Biochemist: The target is a helix-turn-helix protein from Bacillaceae, possibly a single domain of it. The site is a lysine-rich loop and the helical surface beside it, and the starting design is a 78-residue minibinder.

Target sequence: MHSIFDLRKNKGWTQEELGKKFRKKKAAEIICRWEKGKTAPSSQNLQELSEIFGVPAQKILIKRLTD

Starting binder: SLFEGESDDLREARQAMLATLNDIADEYAREQGDESPARKAELRAKAREIASDSARVRDFGENGTRRSARRLFLAHVQ

Computed backbone of the complex, before any changes:
């Protein structure tokens, strides 16, 4: 299991740079909220993360922290 | 479907925008020296008002930053 934060840092990308790799650009703040567990990516966006990082979607850790 | 995809992306952007604006609202209450439950609820209600505008939410999904969210929040409460 790999967190989005760890996968991104491993590539040396900023949140803005990761956001630009989506078919529809994602703002840096969207990435930030996923990484903090305040929101979770949709299944479509999880699929895109899988393609971007070259990691099966089920190996991407999505944690969710409730307020 | 196009409707389904748009709805999911918009919902996702709104959730992120609300999370960011709620953090900003709580920070603002601290800065103002009034963290009473009533004041915090009032400020979080303003966050929901801002995030109710779907055009604003779409723009946030593509271009949003904490700084831009703070700017929107301050303009709304001042």
């Amino acid at each position: 299991m790999h967190s989005i934060f760890d996968l991104r840092k491993n590539k040396g990308w900023t949140q803005e740079e990761l956001g630009k790799k989506f078919r529809k650009k994602k703002a840096a703040e969207i990435i930030c909220r996923w990484e903090k567990g305040k929101t979770a990516p949709s299944s479509q966006n999880l699929q895109e993360l899988s393609e971007i990082f070259g990691v099966p979607a089920q190996k991407i850790l999505i944690k969710r922290l409730t307020d | 479907s196009l409707f389904e995809g748009e709805s999911d992306d918009l919902r996702e952007a709104r959730q992120a925008m609300l999370a960011t604006l709620n953090d900003i609202a709580d920070e603002y209450a601290r800065e103002q020296g009034d963290e009473s439950p009533a004041r915090k609820a009032e400020l979080r209600a303003k966050a929901r008002e801002i995030a109710s505008d779907s055009a604003r939410v779409r723009d946030f999904g593509e271009n949003g930053t904490r700084r831009s969210a703070r700017r929107l929040f301050l303009a709304h409460v001042q």

How do they meet?

Structural biologist: All structures and binding effects here are predicted by a model, not measured in a laboratory. The binder's first helix lies across target Glu29, Ile30 and Arg33, while the end of its third helix meets the loop at target Lys25 to Ala27. Each round makes replacements in the incumbent, the best design so far, and is judged against it.

Biochemist: What does D8E do?

Structural biologist: Binder Asp8, in the first helix, has no stable partner. Predicted binding is essentially unchanged, so the starting design stays. Glu8 reaches target Ser42, but binder Ala16 loses contact with target Ile30, and the two effects may cancel.

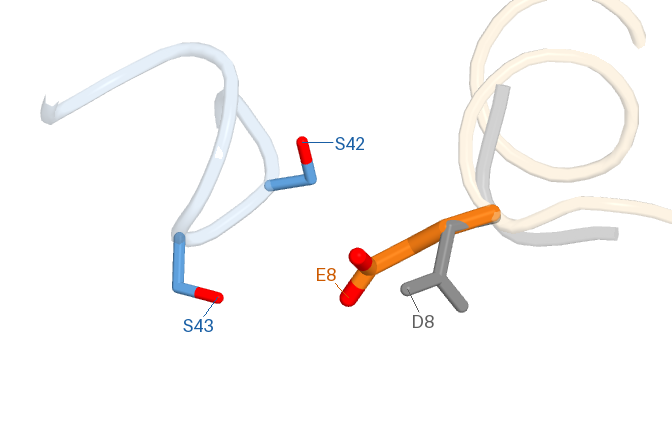
D8E near target Ser42 and Ser43, with the old side chain gray, the new one orange and target residues blue. Each close-up shows one of several predicted models, with close polar atoms joined by dashes; the text goes by what most predictions agree on, which may be fewer bonds.

Biochemist: And G61F+N63K+T65S?

Structural biologist: In the binder's third helix, Gly61 shares a backbone hydrogen bond with target Ala27, and Asn63 bonds to target Lys25. Thr65, in the following loop, grazes target Glu29. The variant is predicted to bind far worse, with no reliable placement. Phenylalanine may crowd the target loop, and lysine may repel its positive charges.

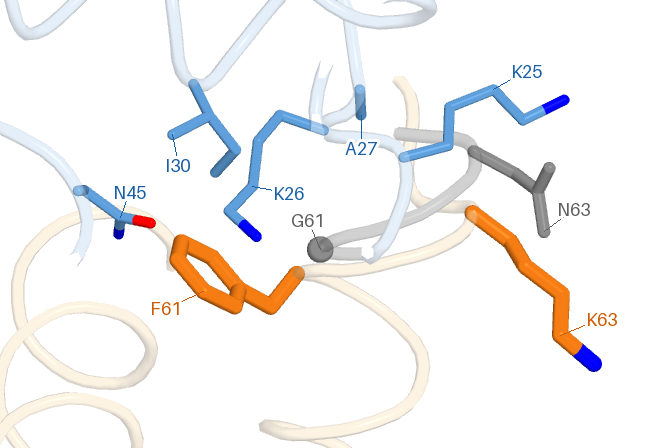
G61F+N63K with target Lys25, Lys26, Ala27 and Ile30.

Biochemist: What about E12K+A16W+T65Y?

Structural biologist: Besides Thr65, this changes two first-helix residues. Glu12 rests against target Trp34 and hydrogen-bonds to target Asn45 and the Ser42 backbone, while Ala16 sits against target Ile30 and Arg33. This is a much poorer predicted binder, and its position is uncertain. Either the charge reversal or the added bulk could be responsible.

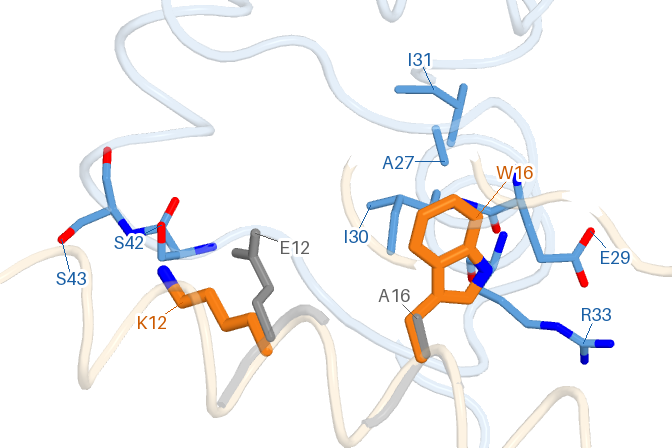
E12K+A16W overlaid on the incumbent's pose, near target Ile30, Arg33 and Ser42.

Biochemist: How does A16W+T20W+E62Q fare?

Structural biologist: Binder Thr20, a turn beyond Ala16, hydrogen-bonds to target Glu29 and Arg33. Binder Glu62, in the third helix, skims target Lys25 to Ala27. The combination is predicted to impair binding severely. No clear complex emerges, perhaps because two tryptophans cannot fit where small residues bring the helices close.

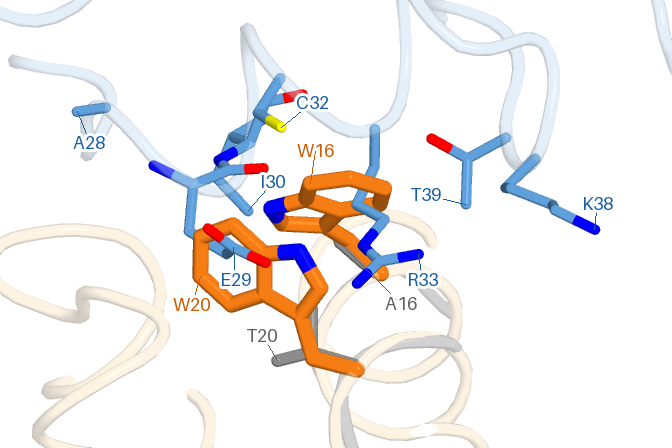
A16W+T20W overlaid on the incumbent's pose, near target Glu29, Ile30 and Arg33.

Biochemist: And F60R alone?

Structural biologist: Binder Phe60, in the third helix, lies against target Glu29 and Ile30. With arginine, the design is expected to be a much weaker binder and has no dependable pose. Although arginine could in principle pair with the glutamate, the ring's nonpolar packing seems to matter more.

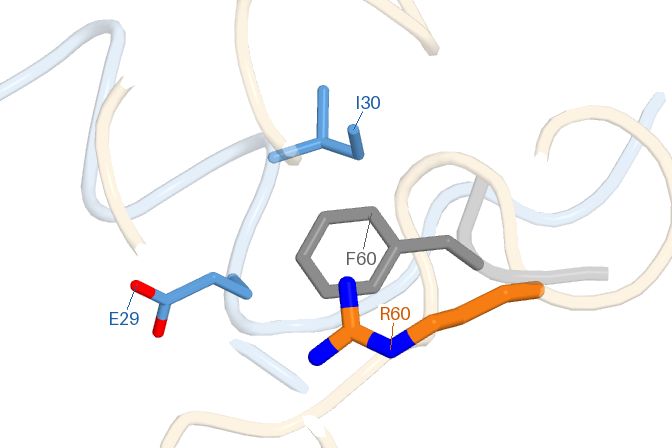
F60R overlaid on the incumbent's pose, near target Glu29 and Ile30.

Biochemist: What happens with A16V+T20E+N63F?

Structural biologist: Binder Ala16 and Thr20 together cover target Glu29, Ile30 and Arg33, and binder Asn63 bonds to target Lys25. The variant is predicted to bind much worse and cannot be placed reliably. The new glutamate may repel target Glu29, while phenylalanine lacks asparagine's hydrogen-bonding side chain.

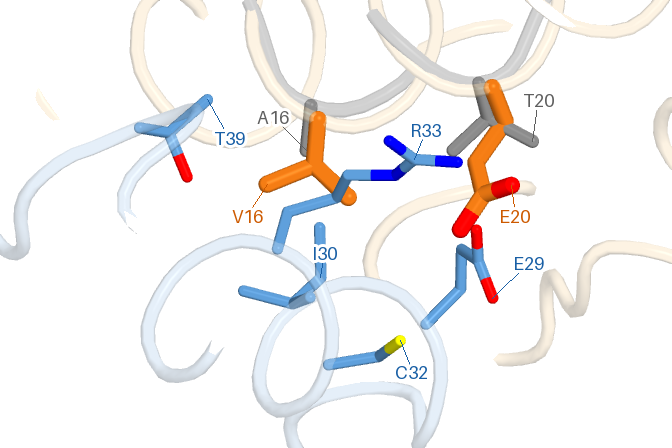
A16V+T20E overlaid on the incumbent's pose, near target Glu29, Ile30 and Arg33.

Biochemist: And A13F+T20E+F60N?

Structural biologist: Binder Ala13, in the first helix, just brushes target Ile30, while binder Thr20 and Phe60 both lean on target Glu29. These replacements are predicted to impair binding greatly, leaving the contacts unresolved. Crowding, charge repulsion and loss of the ring are all plausible, and this round cannot separate them.

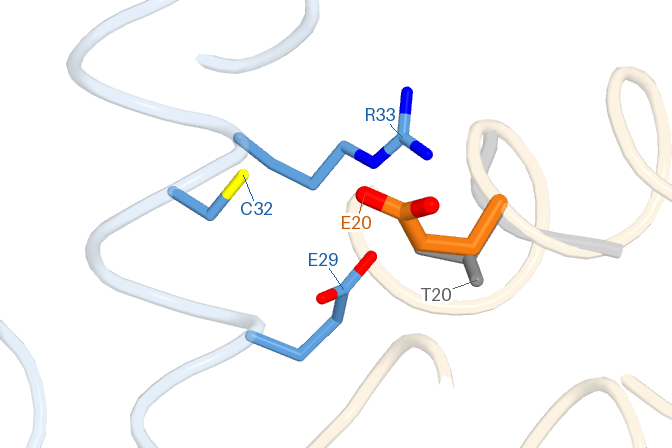
T20E overlaid on the incumbent's pose, near target Glu29, Cys32 and Arg33.

Biochemist: What comes of A16Q+A19L+T65V?

Structural biologist: Binder Ala16 nestles against target Ile30 and Arg33. Binder Ala19 only skirts target Arg33 and Lys38, as binder Thr65 does target Glu29. The result is a far poorer predicted binder with no settled position. Longer side chains on successive turns may hold the first helix off the target.

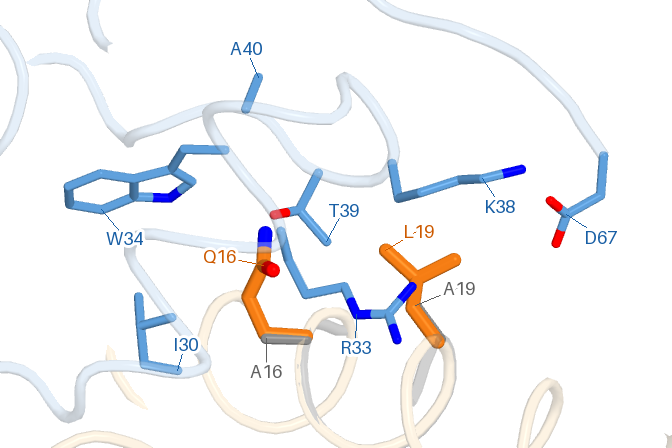
A16Q+A19L overlaid on the incumbent's pose, near target Ile30, Arg33 and Lys38.

Biochemist: How about E12N+D23E+F60I?

Structural biologist: Binder Asp23, in the first helix, forms a salt bridge with target Arg33. Binder Glu12 contacts target Trp34, Ser42 and Asn45, and binder Phe60 covers target Glu29 and Ile30. The variant is expected to be a far weaker binder, with no trustworthy pose. Each replacement stays broadly polar or nonpolar, so reach and shape may matter, as may the charge lost at position 12.

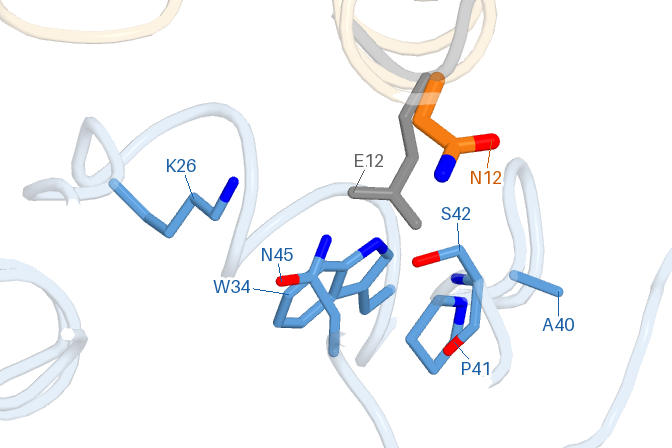
E12N overlaid on the incumbent's pose, near target Lys26, Trp34, Ser42 and Asn45.

Biochemist: What does G61P do?

Structural biologist: Binder Gly61 pairs its backbone with that of target Ala27. Proline is predicted to impair binding sharply, and no convincing arrangement remains. Its ring restricts the backbone and removes the amide hydrogen, which probably distorts this end of the helix.

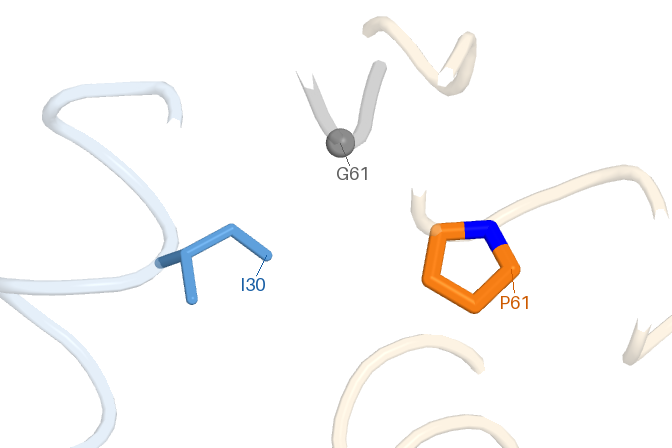
G61P beside target Ile30.

Biochemist: And A16L+A19V+E62K?

Structural biologist: Both binder alanines face target Arg33, Ala16 more closely, and binder Glu62 lightly touches the lysine loop. This design is predicted to bind far worse, with its placement unresolved. Extra bulk on the first helix is again a suspect, as is a positive charge beside target Lys25 and Lys26.

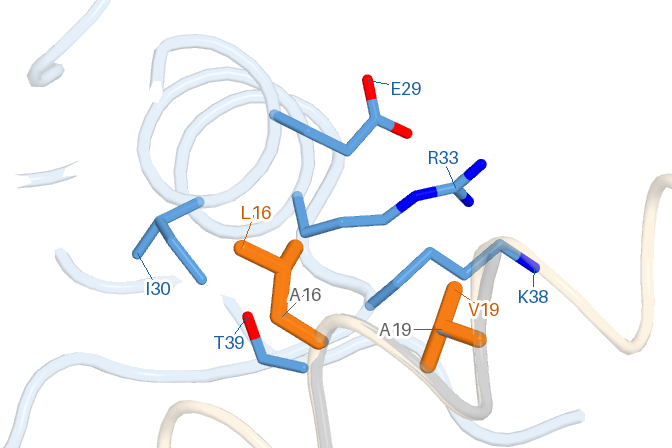
A16L+A19V overlaid on the incumbent's pose, near target Ile30, Arg33 and Lys38.

Biochemist: What about D9N+A13S+D23F?

Structural biologist: Binder Asp9 and Asp23 make salt bridges from the first helix to target Lys26 and Arg33 respectively, and binder Ala13 grazes target Ile30. This is a much poorer predicted binder, lacking a defined interface. Removing two acids that face a basic surface is the likely cause, though neither replacement is tested alone.

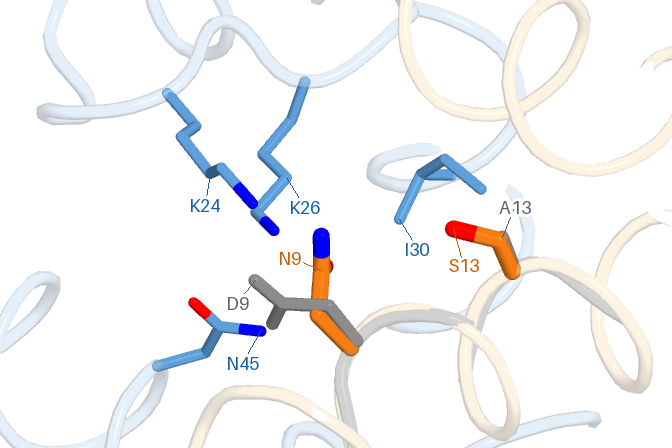
D9N+A13S overlaid on the incumbent's pose, near target Lys24, Lys26 and Ile30.

Biochemist: How does G64M fare?

Structural biologist: Binder Gly64, in the loop after the third helix, makes glancing contact with target Ala27, Ala28 and Glu29. The methionine variant is expected to be a much weaker binder and finds no reliable pose. The turn may need glycine's flexibility, or may leave no room for a long side chain.

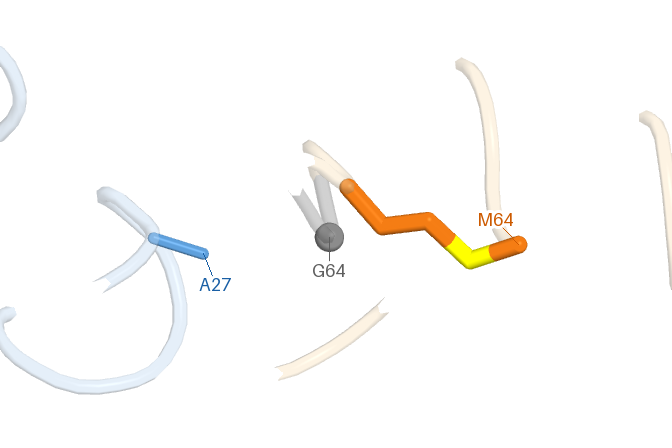
G64M beside target Ala27.

Biochemist: And E62I?

Structural biologist: Binder Glu62 only skims target Lys25, Lys26 and Ala27. Isoleucine is predicted to improve binding, and this design becomes the incumbent. The Ile62 backbone hydrogen-bonds to target Lys25, although binder Phe60 loses target Ile30 and binder Arg66, in the fourth helix, approaches the similarly charged target Lys36. Since the new bond uses the backbone, isoleucine may help indirectly, by changing how this segment settles.

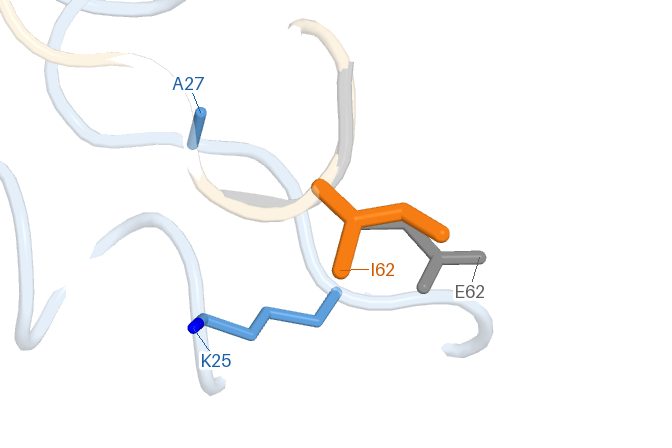
E62I beside target Lys25 and Ala27.

Biochemist: What happens with L10E+A19G+G61A?

Structural biologist: Binder Leu10, in the first helix, has no lasting target contact. Binder Ala19 now brushes target Arg33, Lys38 and Thr39, and binder Gly61 bonds to the target Ala27 backbone. The variant is predicted to bind far better and takes over as incumbent, retaining Ile62.

Ala61 keeps the backbone bond, Gly19 grazes target Arg33, and Glu10 has no stable partner. Binder Asp23 gains a salt bridge to target Lys38, while binder Glu12 loses its bond to target Ser42 and binder Ala16 its packing against target Ile30 and Arg33. Glycine may give Lys38 room to approach, alanine may steady the third helix, and glutamate may add attraction to a basic site. None can be credited individually.

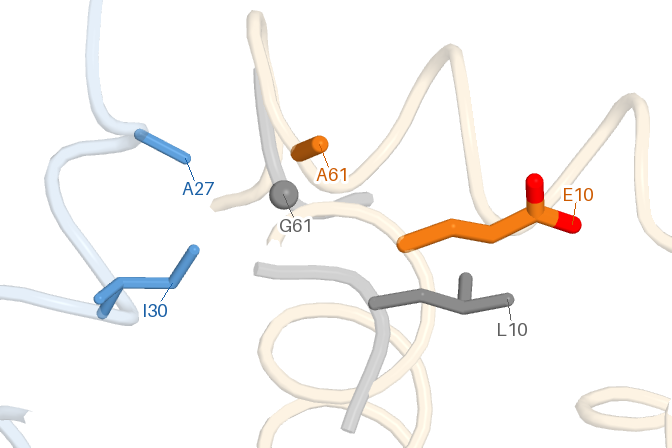
L10E+G61A with target Ala27 and Ile30.

Biochemist: How about E12I+F60I+A61N?

Structural biologist: In this incumbent, binder Glu12 has a salt bridge to target Lys26 and a hydrogen bond to target Asn45. Binder Phe60 rests on target Glu29, and binder Ala61 bonds to target Ala27. The set is predicted to impair binding heavily, leaving no credible pose. Isoleucine cannot supply glutamate's polar contacts, and the other replacements may disturb the third helix's fit.

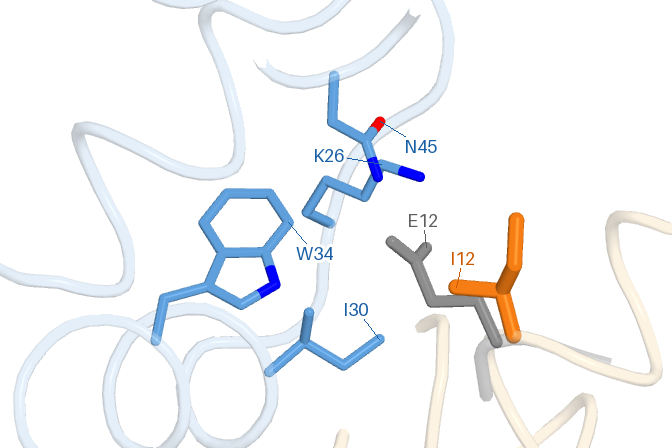
E12I overlaid on the incumbent's pose, near target Lys26, Trp34 and Asn45.

Biochemist: And D9W+T20Y+R66N?

Structural biologist: Binder Asp9 now pairs with target Lys24 and Lys26, and binder Thr20 bonds to target Glu29 and Arg33. Binder Arg66 lies near target Lys36, its backbone bonded to target Glu29. This is a far poorer predicted binder with no assured placement. Any relief of repulsion at position 66 is probably outweighed by large rings displacing polar contacts.

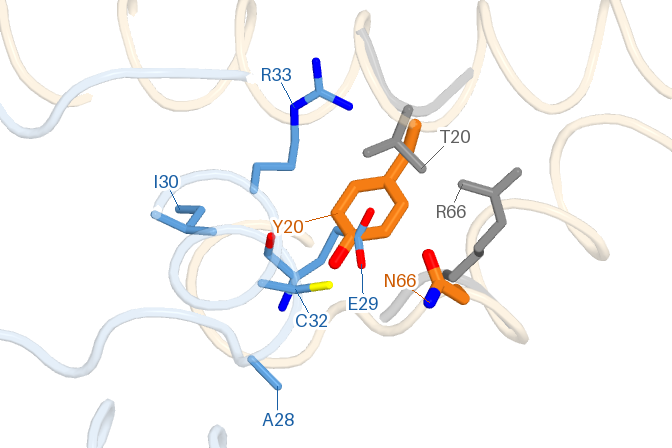
T20Y+R66N overlaid on the incumbent's pose, near target Ala28, Glu29 and Arg33.

Biochemist: What does A13R do?

Structural biologist: Binder Ala13 scarcely reaches target Ile30. With arginine, the design is predicted to bind much worse. Arg13 finds no steady partner, and binder Asp9 and Glu12 both lose their salt bridges to target Lys26. A long, positive side chain beside these acids may compete for them or push the lysine away.

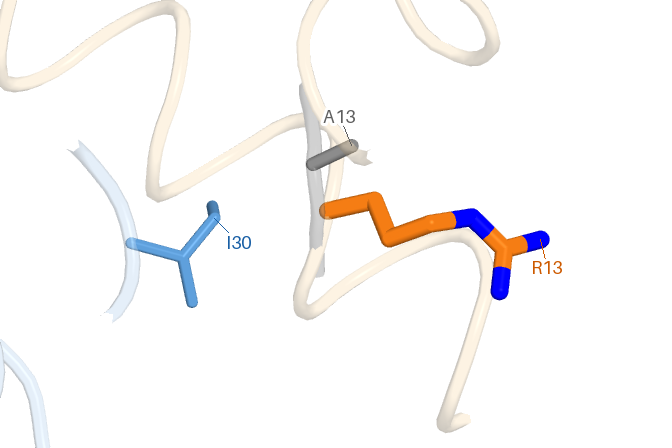
A13R beside target Ile30.

Biochemist: Which design is best overall?

Structural biologist: The one carrying L10E+A19G+G61A+E62I. It is expected to be a far stronger binder than the starting design, and its interface is modelled with confidence.

Final binder: SLFEGESDDEREARQAMLGTLNDIADEYAREQGDESPARKAELRAKAREIASDSARVRDFAINGTRRSARRLFLAHVQ

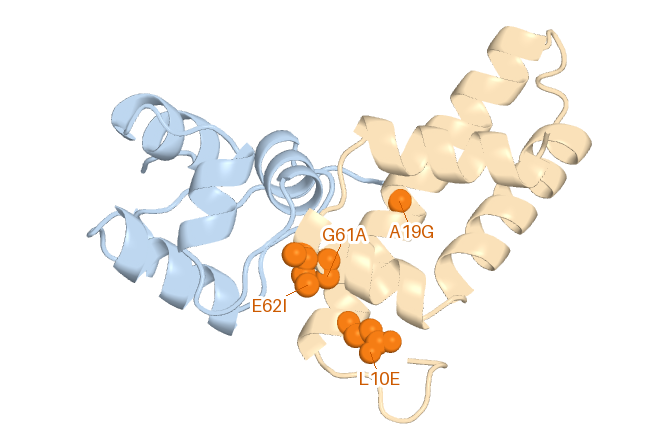
The final complex, with the target pale blue, the binder pale orange and side chains that differ from the start as orange spheres.

Biochemist: So what does this target want from a binder?

Structural biologist: The predictions favor an acidic first helix facing the target's basic residues. Binder Asp9 pairs with target Lys24 and Lys26, binder Glu12 with target Lys26 and Asn45, and binder Asp23 with target Arg33 and Lys38. Between them, the small, polar Thr20 bonds to target Glu29 and Arg33.

They also favor a close backbone fit, with binder Ala61 bonding to target Ala27, binder Ile62 to target Lys25, and binder Gly64 and Arg66 to target Glu29. That part of the binder does best with an aromatic ring at 60, a small residue at 61, isoleucine at 62 and glycine at 64.

Single replacements argue against arginine at binder positions 13 and 60, proline at 61 and methionine at 64. The predictions also disfavor enlarging binder positions 16, 19 and 20 or removing the salt-bridging acids, though that evidence comes only from combined replacements.